Researcher: The target is the Mut7-C RNAse domain-containing protein from Nitrososphaeria, and the binder is a 92-residue minibinder.

Target sequence: MNRPKFIVDCMGGNIAKKLRIMGFDTEFWLDASDAFLIERSYHEHMLLVTRDRGLYLRVSKSSTKGLLLPDEDEVKNLVFILERCDIKHINPVPNLNTRCTICNGNIKKLDKTRLSNPIPKKVYEKINAIYECSKCSKVYWEGTHVENINKLIDNINRLLGR

Starting binder, the first reference: NEDEEIEEELEELVEELKERLKKELGIEVERLEVTLERDGNGNRYLDVRIEADDLTDKQFREIAKIIRELLKEMGNPDFEGAPIRLGFDFYN

Structure prediction before any mutation:
């Protein structure tokens, strides 16, 4: 169990998105009962992440483990999660651990000549590295969103280093 | 057969969901998929994949409400109470 797995309830969608990008197997449940989340968390060996104090109290009385997010600030919440998992550093993305934000699938680096789906011609000519989700075929490349995520990761790493 | 009926119902759900997201929430989706999945215990759930600009947590809750309304209108017991998992995208 070297890397934690996360299951996130309906209030943590953007947290779940970031955890997937940072390489963590993460499920986001838009609508599910507390009992379902707790059972799935236990069965799949996931850390249940929530802002809901009622759900957290139920988790603390159960066989699974959970985190109650302390803040509304995304960076502070991500640092809190990572510290509680004893994670000291996050590598820049994409990397071998990065997860598809759509389907939580693994991504793979490809030669751009082997793409399953087309990309904009200007992007094709500019980039050297292309990534594709092995499950849903979503294509990723290092554009503005990736740059912004890596700035977020730099910020997180500075805070983790305190 | 039943699998084909389910696929047709999911396709209708997807089309209705796209329309309501645009009309009611102003959300334009690049890609929207819904599949009926089973976990390791055989429990059914809906897996919803939305490719759109960054969505707020409030918008996720409103999307959940719309999905539940649409599932109720469909009246299919296989879907109506199923937990809903959501994927979302960042755009490169």
């Amino acid at each position: 169990m070297n890397r934690p797995k996360f299951i996130v309830d309906c209030m943590g969608g953007n947290i779940a998105k970031k955890l997937r990008i940072m390489g963590f197997d993460t499920e986001f449940w838009l609508d599910a009962s507390d009992a379902f989340l707790i059972e799935r968390s236990y069965h799949e060996h996931m850390l249940l992440v929530t802002r809901d104090r009622g759900l957290y109290l139920r988790v603390s009385k159960s066989s699974t483990k959970g985190l109650l997010l302390p803040d509304e600030d995304e960076v502070k919440n991500l640092v809190f999660i990572l510290e509680r998992c004893d994670i000291k550093h996050i590598n820049p993305v994409p990397n071998l651990n990065t997860r598809c934000t759509i389907c939580n699938g693994n991504i793979k680096k490809l030669d751009k000549t082997r793409l399953s789906n087309p990309i904009p011609k200007k992007v094709y000519e500019k980039i050297n590295a292309i990534y594709e989700c092995s499950k849903c075929s979503k294509v990723y490349w290092e554009g503005t969103h990736v740059e912004n995520i890596n700035k977020l990761i730099d910020n997180i790493n500075r805070l983790l280093g305190r | 057969n039943e699998d084909e009926e389910i696929e047709e119902e999911l396709e209708e759900l997807v089309e209705e969901l796209k329309e309501r997201l645009k009309k009611e929430l102003g959300i334009e989706v690049e890609r929207l998929e819904v599949t009926l999945e089973r976990d390791g215990n055989g429990n059914r759930y809906l897996d919803v994949r939305i490719e759109a600009d960054d969505l707020t947590d409030k918008q996720f809750r409103e999307i959940a409400k719309i999905i539940r309304e649409l599932l109720k209108e469909m009246g299919n017991p296989d879907f109506e109470g199923a937990p809903i998992r959501l994927g979302f995208d960042f755009y490169n």

Modeller: Every structure and every outcome we discuss is computed, not measured, so what we say about binding is only as good as those predictions.

Researcher: The first candidate joins two edits, Y45V + L86Q. In the reference, the binder's Y45 sits on strand 2 against the target's W29. L86, on strand 3, pairs backbone to backbone with the target's F28 and rests its side chain on F28 and L30. What happens when both change?

Modeller: The candidate is a poorer predicted binder, so the reference stays. V45 still touches W29, and Q86 keeps both the backbone pairing and its two neighbours. Elsewhere, the binder's R85 loses its salt bridge with the target's E27. One plausible reason is that a polar glutamine suits the greasy F28 and L30 less well than leucine does, but the valine may share the blame.

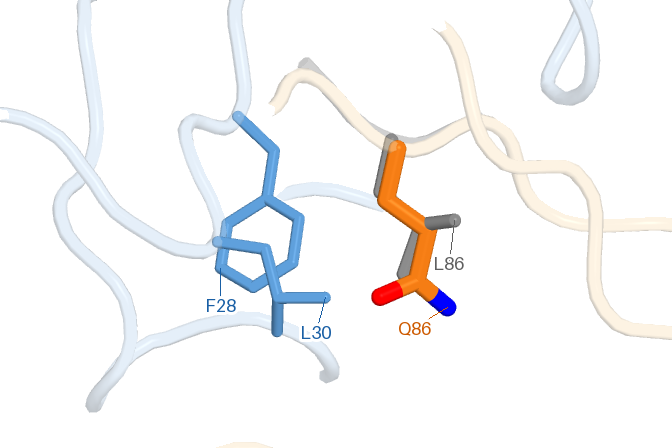
Close-up of L86Q with the target's F28 and L30: old side chain gray, new one orange, target residues blue. Only one of the repeated predictions is pictured each time, with dashes for its possible hydrogen bonds; the description keeps to bonds found in a majority of the models.

Researcher: Next is D57L + L86V. D57 is on helix 2, where its side chain hydrogen-bonds to the backbone of the target's G13. L86 is as before. Does a greasier residue at 57, with a smaller one at 86, help?

Modeller: The candidate is expected to be a much weaker binder, and the reference is unchanged. L57 gives up the hydrogen bond and touches the target's M11 instead, while V86 keeps its pairing and its contacts with F28 and L30. Losing the polar group that held G13 probably hurts, though the pair doesn't separate that from the effect of valine.

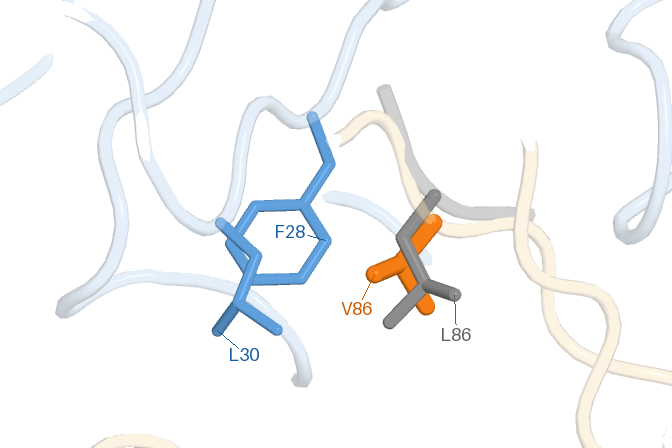
Close-up of L86V, with the target's F28 and L30 drawn.

Researcher: Now A64V + Y91H. A64, on helix 2, lies against the target's L30. Y91 is in the loop near the binder's end and only grazes the target's H145.

Modeller: By the model, this candidate is far less likely to bind. The reference holds. V64 reaches D31 as well as L30, and H91 grazes H145 much as the tyrosine did, so the local contacts look no poorer. Perhaps the bulkier valine crowds the helix against the target, but that is a guess, and the histidine can't be ruled out.

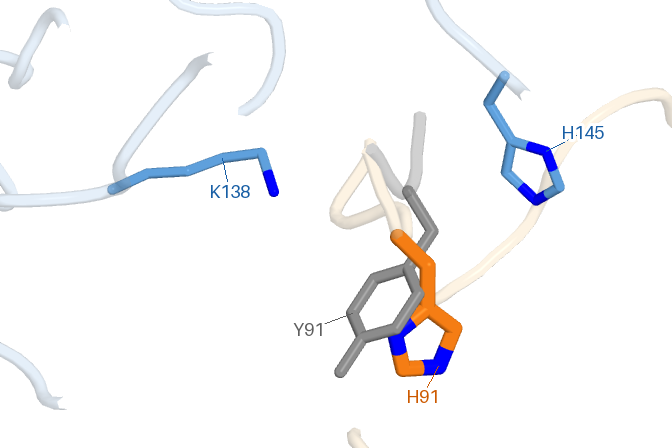
Close-up of Y91H, with the target's K138 and H145 drawn.

Researcher: What about going smaller at 64, with A64G + L86M? The alanine touches L30, and L86 covers F28 and L30 from its strand.

Modeller: This candidate is a better predicted binder and becomes the reference. G64 hardly meets L30 any more. M86 keeps the backbone pairing with F28 and still covers F28 and L30. At the far end of the interface, the binder's N92 now pairs through its backbone with the target's H145. Methionine is flexible as well as greasy, which may suit this patch, but the two edits arrive together and neither can claim the gain yet.

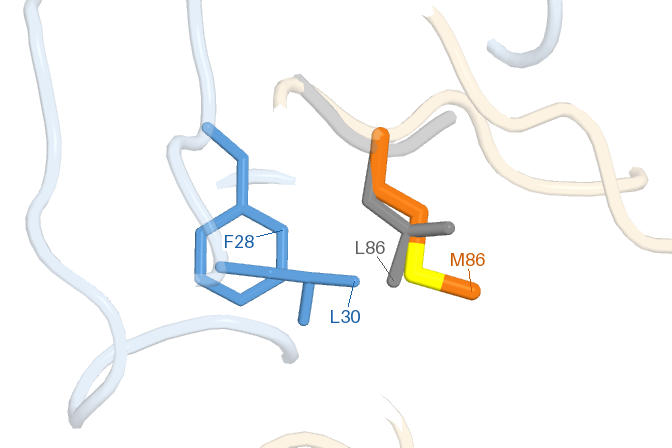
Close-up of L86M, with the target's F28 and L30 drawn.

Researcher: On that new reference, take R85P + F90H. R85, on strand 3, touches E27 and W29 and forms a salt bridge with E27, although the target's R40, also positive, is close by. F90, in the loop after the strand, touches I21, T101, K138, Y140 and V146, and its backbone hydrogen-bonds to K138.

Modeller: Predicted affinity decreases sharply, so the reference stays. P85 keeps only W29, since proline has no charge to offer E27. H90 is left grazing T101, and the neighbouring N92 loses its side-chain hydrogen bonds to the backbone of V139 and W141. Both sites lose contacts, so the damage can't be assigned to one of them.

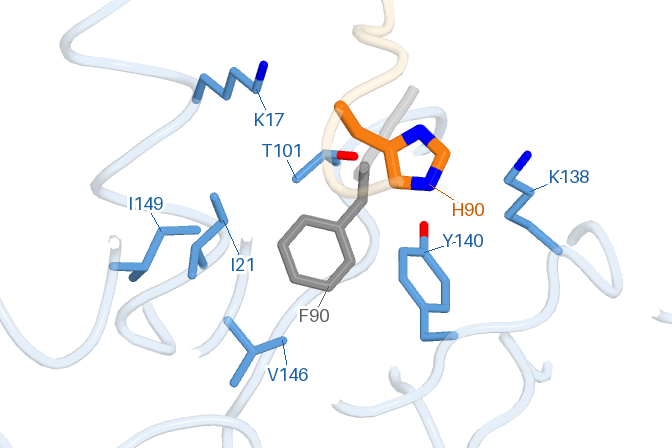
Close-up of F90H, with target residues including I21, T101, K138, Y140 and V146 drawn.

Researcher: A single edit, then: R68W. On helix 2, R68 forms a salt bridge with the target's D31. Could a large aromatic ring do the job instead?

Modeller: It is predicted to impair binding badly, and the reference is kept. W68 only brushes D31. The likely reason is simple: tryptophan carries no charge, so the acid loses its partner. Further off, F88 no longer touches G13, and F90 loses its backbone hydrogen bond to K138.

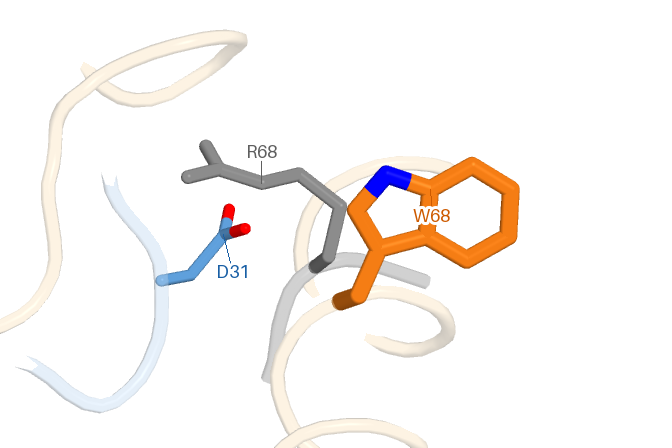
Close-up of R68W, with the target's D31 drawn.

Researcher: Back to 85, with R85K. The arginine there touches E27 and W29, holds the salt bridge with E27 and sits near R40. Lysine has the same charge in a different shape.

Modeller: The candidate is expected to be a stronger binder, and it takes over as the reference, now carrying A64G, L86M and R85K. K85 repeats every one of those contacts, including the uncomfortable closeness to R40. The one addition is elsewhere: the backbone of the binder's A52 hydrogen-bonds to the target's K17. Keeping the positive charge fits the presence of E27, but the contacts don't show why lysine should beat arginine.

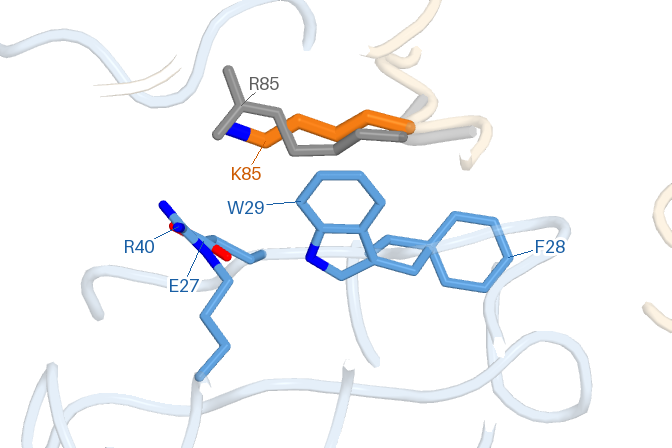
Close-up of R85K, with the target's E27, F28, W29 and R40 drawn.

Researcher: Now a residue off to the side. N41 is in a loop with no lasting contact to the target. What does N41Q do?

Modeller: Predicted binding is essentially unchanged, so the reference stays. The longer Q41 just reaches the target's H43 without settling on it. With so little contact before or after, a flat result is unsurprising.

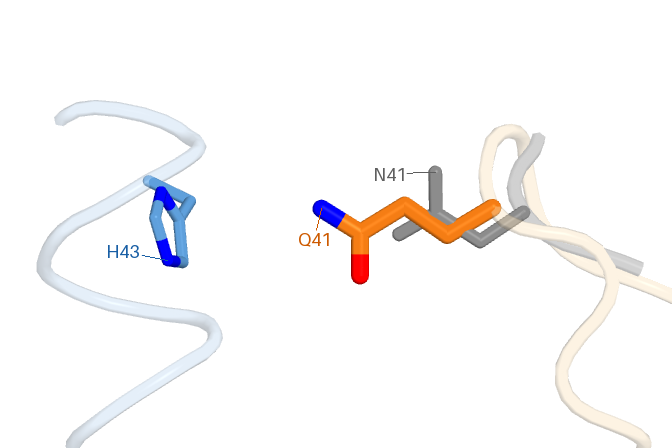
Close-up of N41Q, with the target's H43 drawn.

Researcher: Y45F removes only a hydroxyl. The tyrosine lies against W29 from strand 2. Does the hydroxyl matter?

Modeller: Apparently not: the candidate is about as likely to bind as the reference, by the model, and the reference is not replaced. F45 stays against W29. The aromatic ring is probably what counts here, since the hydroxyl has no listed partner on the target.

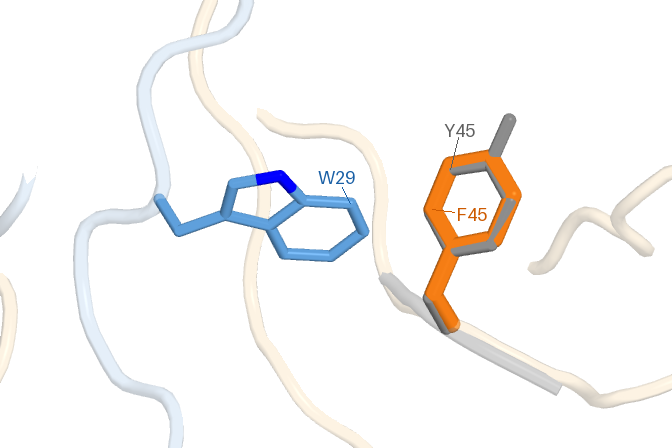
Close-up of Y45F, with the target's W29 drawn.

Researcher: M86L puts the original leucine back while leaving G64 and K85 in place. M86 pairs with F28 and covers F28 and L30.

Modeller: That makes a poorer predicted binder, and the methionine stays in the reference. L86 has the same pairing and the same two neighbours. The differences lie elsewhere: D57 loses its hydrogen bond to the backbone of G13, and A52 and F90 lose their backbone hydrogen bonds to K17 and K138. This edit isolates position 86, so methionine does seem to contribute to the design. Its flexibility may be the reason, though the local contacts don't prove it.

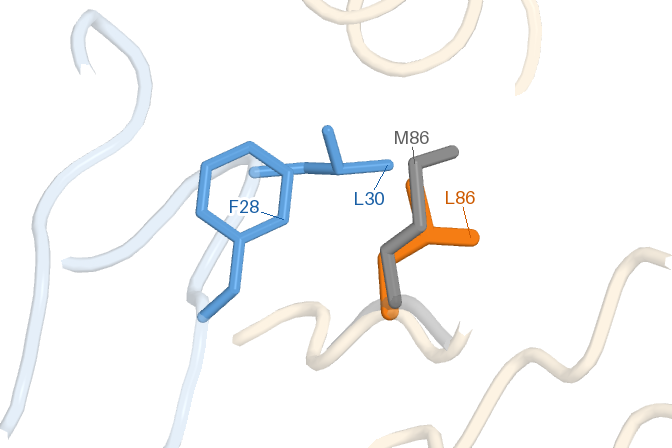
Close-up of M86L, with the target's F28 and L30 drawn.

Researcher: And a charge at the same place, M86E?

Modeller: Predicted affinity drops by a large margin. The reference is untouched. E86 still pairs with F28 and lies on F28 and L30, and its backbone also hydrogen-bonds to the target's R20. The same three hydrogen bonds are lost as with leucine, from A52, D57 and F90. An acid pressed against two greasy residues is a poor match, which probably explains the larger fall.

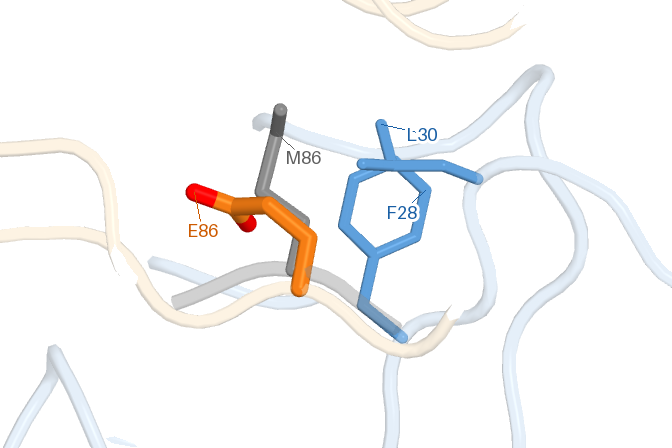
Close-up of M86E, with the target's F28 and L30 drawn.

Researcher: Position 90 again, alone this time: F90M. In the current reference, the phenylalanine touches T101, K138, Y140 and H145, with its backbone hydrogen-bonded to K138.

Modeller: The candidate is less likely to bind, by the model, and the reference remains. M90 touches I21 and T101 but loses K138, Y140 and H145, and its backbone hydrogen bond moves to T101. Methionine is greasy but has no ring, so an aromatic side chain probably fits this pocket better.

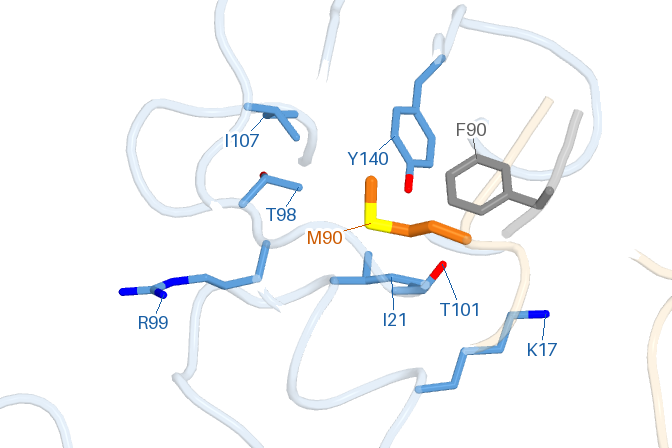
Close-up of F90M, the old binder laid onto the new pose, with target residues including I21, T101 and Y140 drawn.

Researcher: R49Q next. R49 is on strand 2, touching the target's I102.

Modeller: It is expected to be a weaker binder, so the arginine stays. Q49 still touches I102. Nearby, the binder's D54 gains a salt bridge with K17 while A52 loses its backbone hydrogen bond to that same lysine. The edit removes a positive charge, but no acidic partner is seen for it, so the contacts leave this result unexplained.

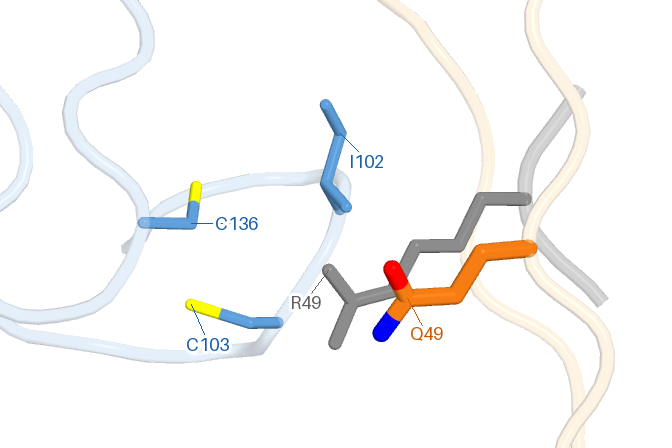
Close-up of R49Q, with the target's I102, C103 and C136 drawn.

Researcher: F88L, then. On strand 3, F88 touches G13, A16, K17, F28 and T101, and its backbone pairs with T101 and I102.

Modeller: This edit is predicted to impair binding, and the reference stands. L88 keeps the backbone pairing and most of the neighbours, losing G13 and picking up R20. F90 also loses K138. Leucine is smaller and has no ring, so it probably fills this part of the surface less well.

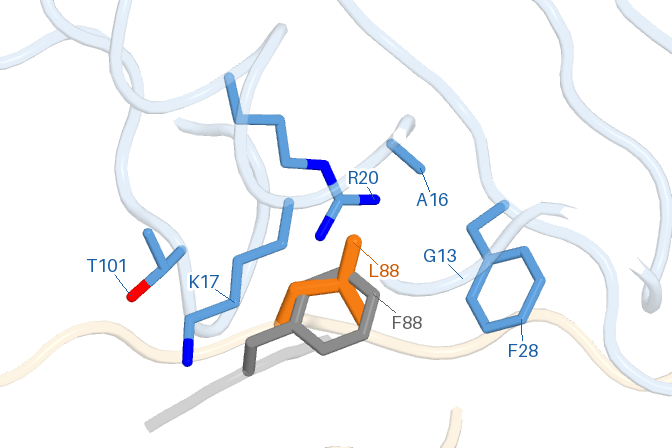
Close-up of F88L, with the target's G13, A16, K17, R20, F28 and T101 drawn.

Researcher: Here is a pair: G40S + Y45F. G40 is in a loop without steady target contact, and Y45 lies on W29.

Modeller: No real change in predicted affinity, so the reference carries on. S40 finds nothing on the target, and F45 keeps W29. That agrees with Y45F alone, and suggests a serine at 40 is simply tolerated.

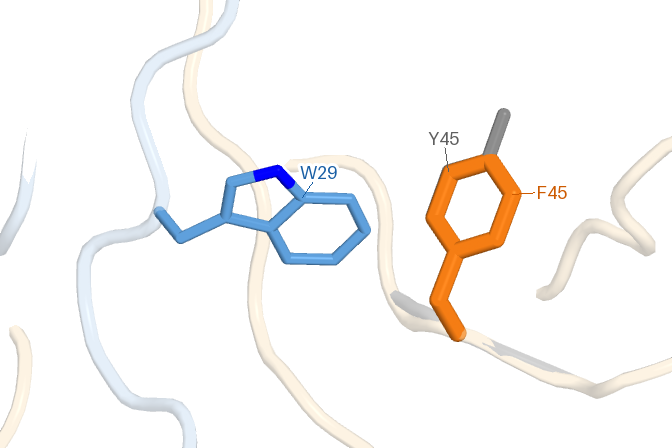
Close-up of Y45F from the paired candidate, with the target's W29 drawn.

Researcher: N92Y changes the last residue. N92's side chain hydrogen-bonds to the backbone of V139 and W141, its backbone pairs with T144 and H145, and it touches Y140 and W141. Would a ring add more?

Modeller: The candidate is a poorer predicted binder, and the asparagine is kept. Y92 touches Y140 and V146, but all of those hydrogen bonds go, and F90 loses its own to K138. The small polar asparagine seems to suit the exposed backbone here better than a bulky ring.

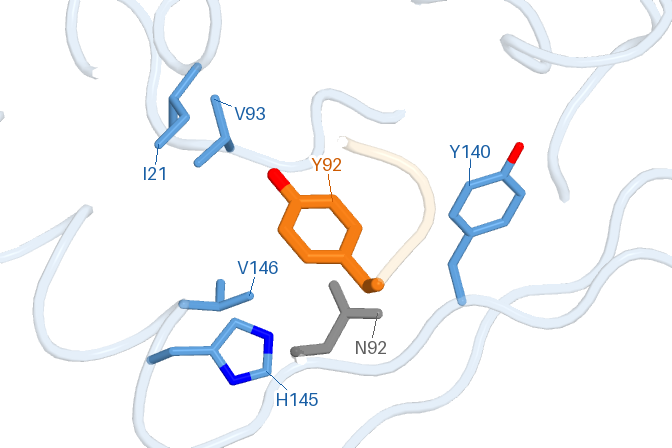
Close-up of N92Y, the old binder laid onto the new pose, with the target's I21, V93, Y140, H145 and V146 drawn.

Researcher: L55H. This loop residue meets the target through its backbone, which hydrogen-bonds to N14.

Modeller: Predicted affinity decreases, and the reference stays. H55 has no steady contact with the target. D57 loses its hydrogen bond to G13's backbone and R61 loses C10, while E51 gains a salt bridge with K138. Since leucine's listed contact is through the backbone, the side chain's role is unclear; the edit may disturb the loop.

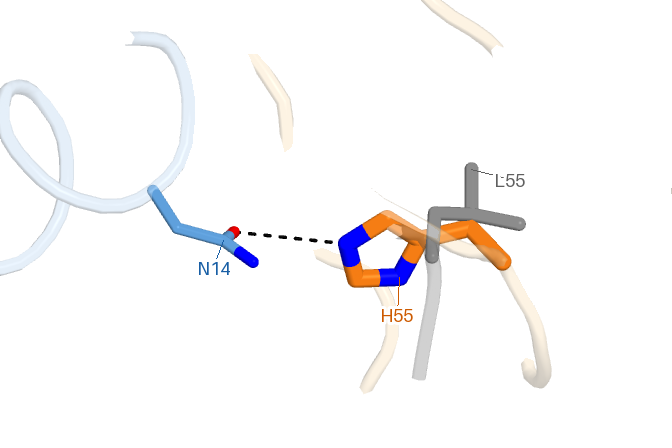
Close-up of L55H, with the target's N14 drawn.

Researcher: Last pair: E28K + N41Q. Neither E28 nor N41, both in loops, has a steady contact with the target.

Modeller: The candidate is expected to be a weaker binder, and the reference is not replaced. K28 touches nothing on the target, and Q41 again only grazes H43. N41Q alone made no difference, so suspicion falls on E28K or on the combination. It reverses a charge, but no contact shows how that would matter.

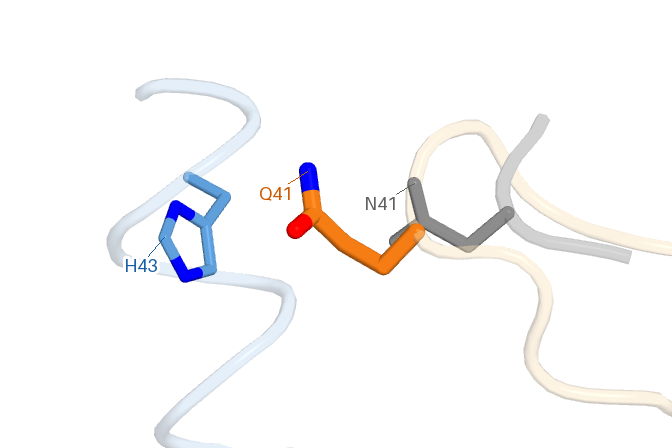
Close-up of N41Q from the paired candidate, with the target's H43 drawn.

Researcher: So which design finishes as the best?

Modeller: The one with A64G, L86M and R85K. It is expected to be a far stronger binder than the starting design.

Final binder: NEDEEIEEELEELVEELKERLKKELGIEVERLEVTLERDGNGNRYLDVRIEADDLTDKQFREIGKIIRELLKEMGNPDFEGAPIKMGFDFYN

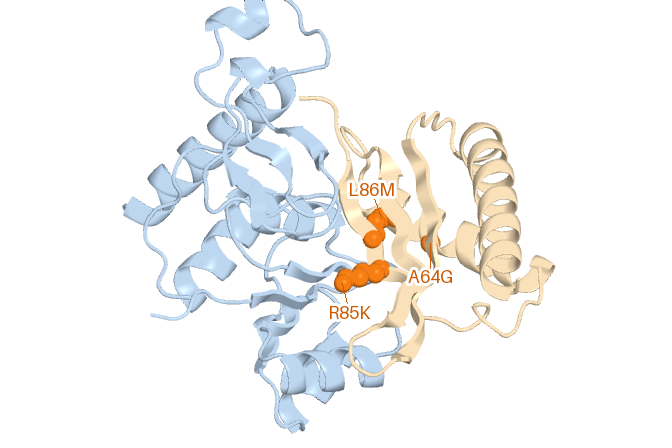
The whole final complex, target in pale blue and binder in pale orange, with the side chains that differ from the start shown as orange spheres.

Researcher: What does this target want from a binder?

Modeller: Above all, the predictions favor a strand laid along the target's F28 to D31, with side chains matched to what each one meets. At 86, facing F28 and L30, they favor flexible, greasy methionine. Leucine does worse and glutamate much worse; glutamine and valine appear only in losing pairs.

At 88 and 90, they favor phenylalanine. Leucine at 88 and methionine at 90 both fall short, so being greasy isn't enough. At 45, against W29, tyrosine and phenylalanine serve equally well, while valine was tried only alongside L86Q.

Researcher: And the charged and polar positions?

Modeller: Keep a positive charge at 85 for E27, with lysine preferred to arginine, and keep arginine at 68 for D31. Arginine at 49 is also favored, for reasons the contacts don't reveal. Asparagine at 92 holds the target's backbone and shouldn't be traded for a bulky ring. Aspartate at 57 probably does similar work at G13, though its replacement was tested only in a pair.

Researcher: Where is caution needed?

Modeller: On helix 2 at 64, glycine belongs to the best design and valine to a much weaker one, but each came with a second edit, so a preference for small residues there is only a lead. Leucine at 55 is worth keeping. Loop positions 40 and 41 tolerate change, yet E28K shows that a residue without contacts isn't automatically free to vary. The main things to avoid are an acid on the F28 and L30 patch, and losing the positive partners of E27 and D31.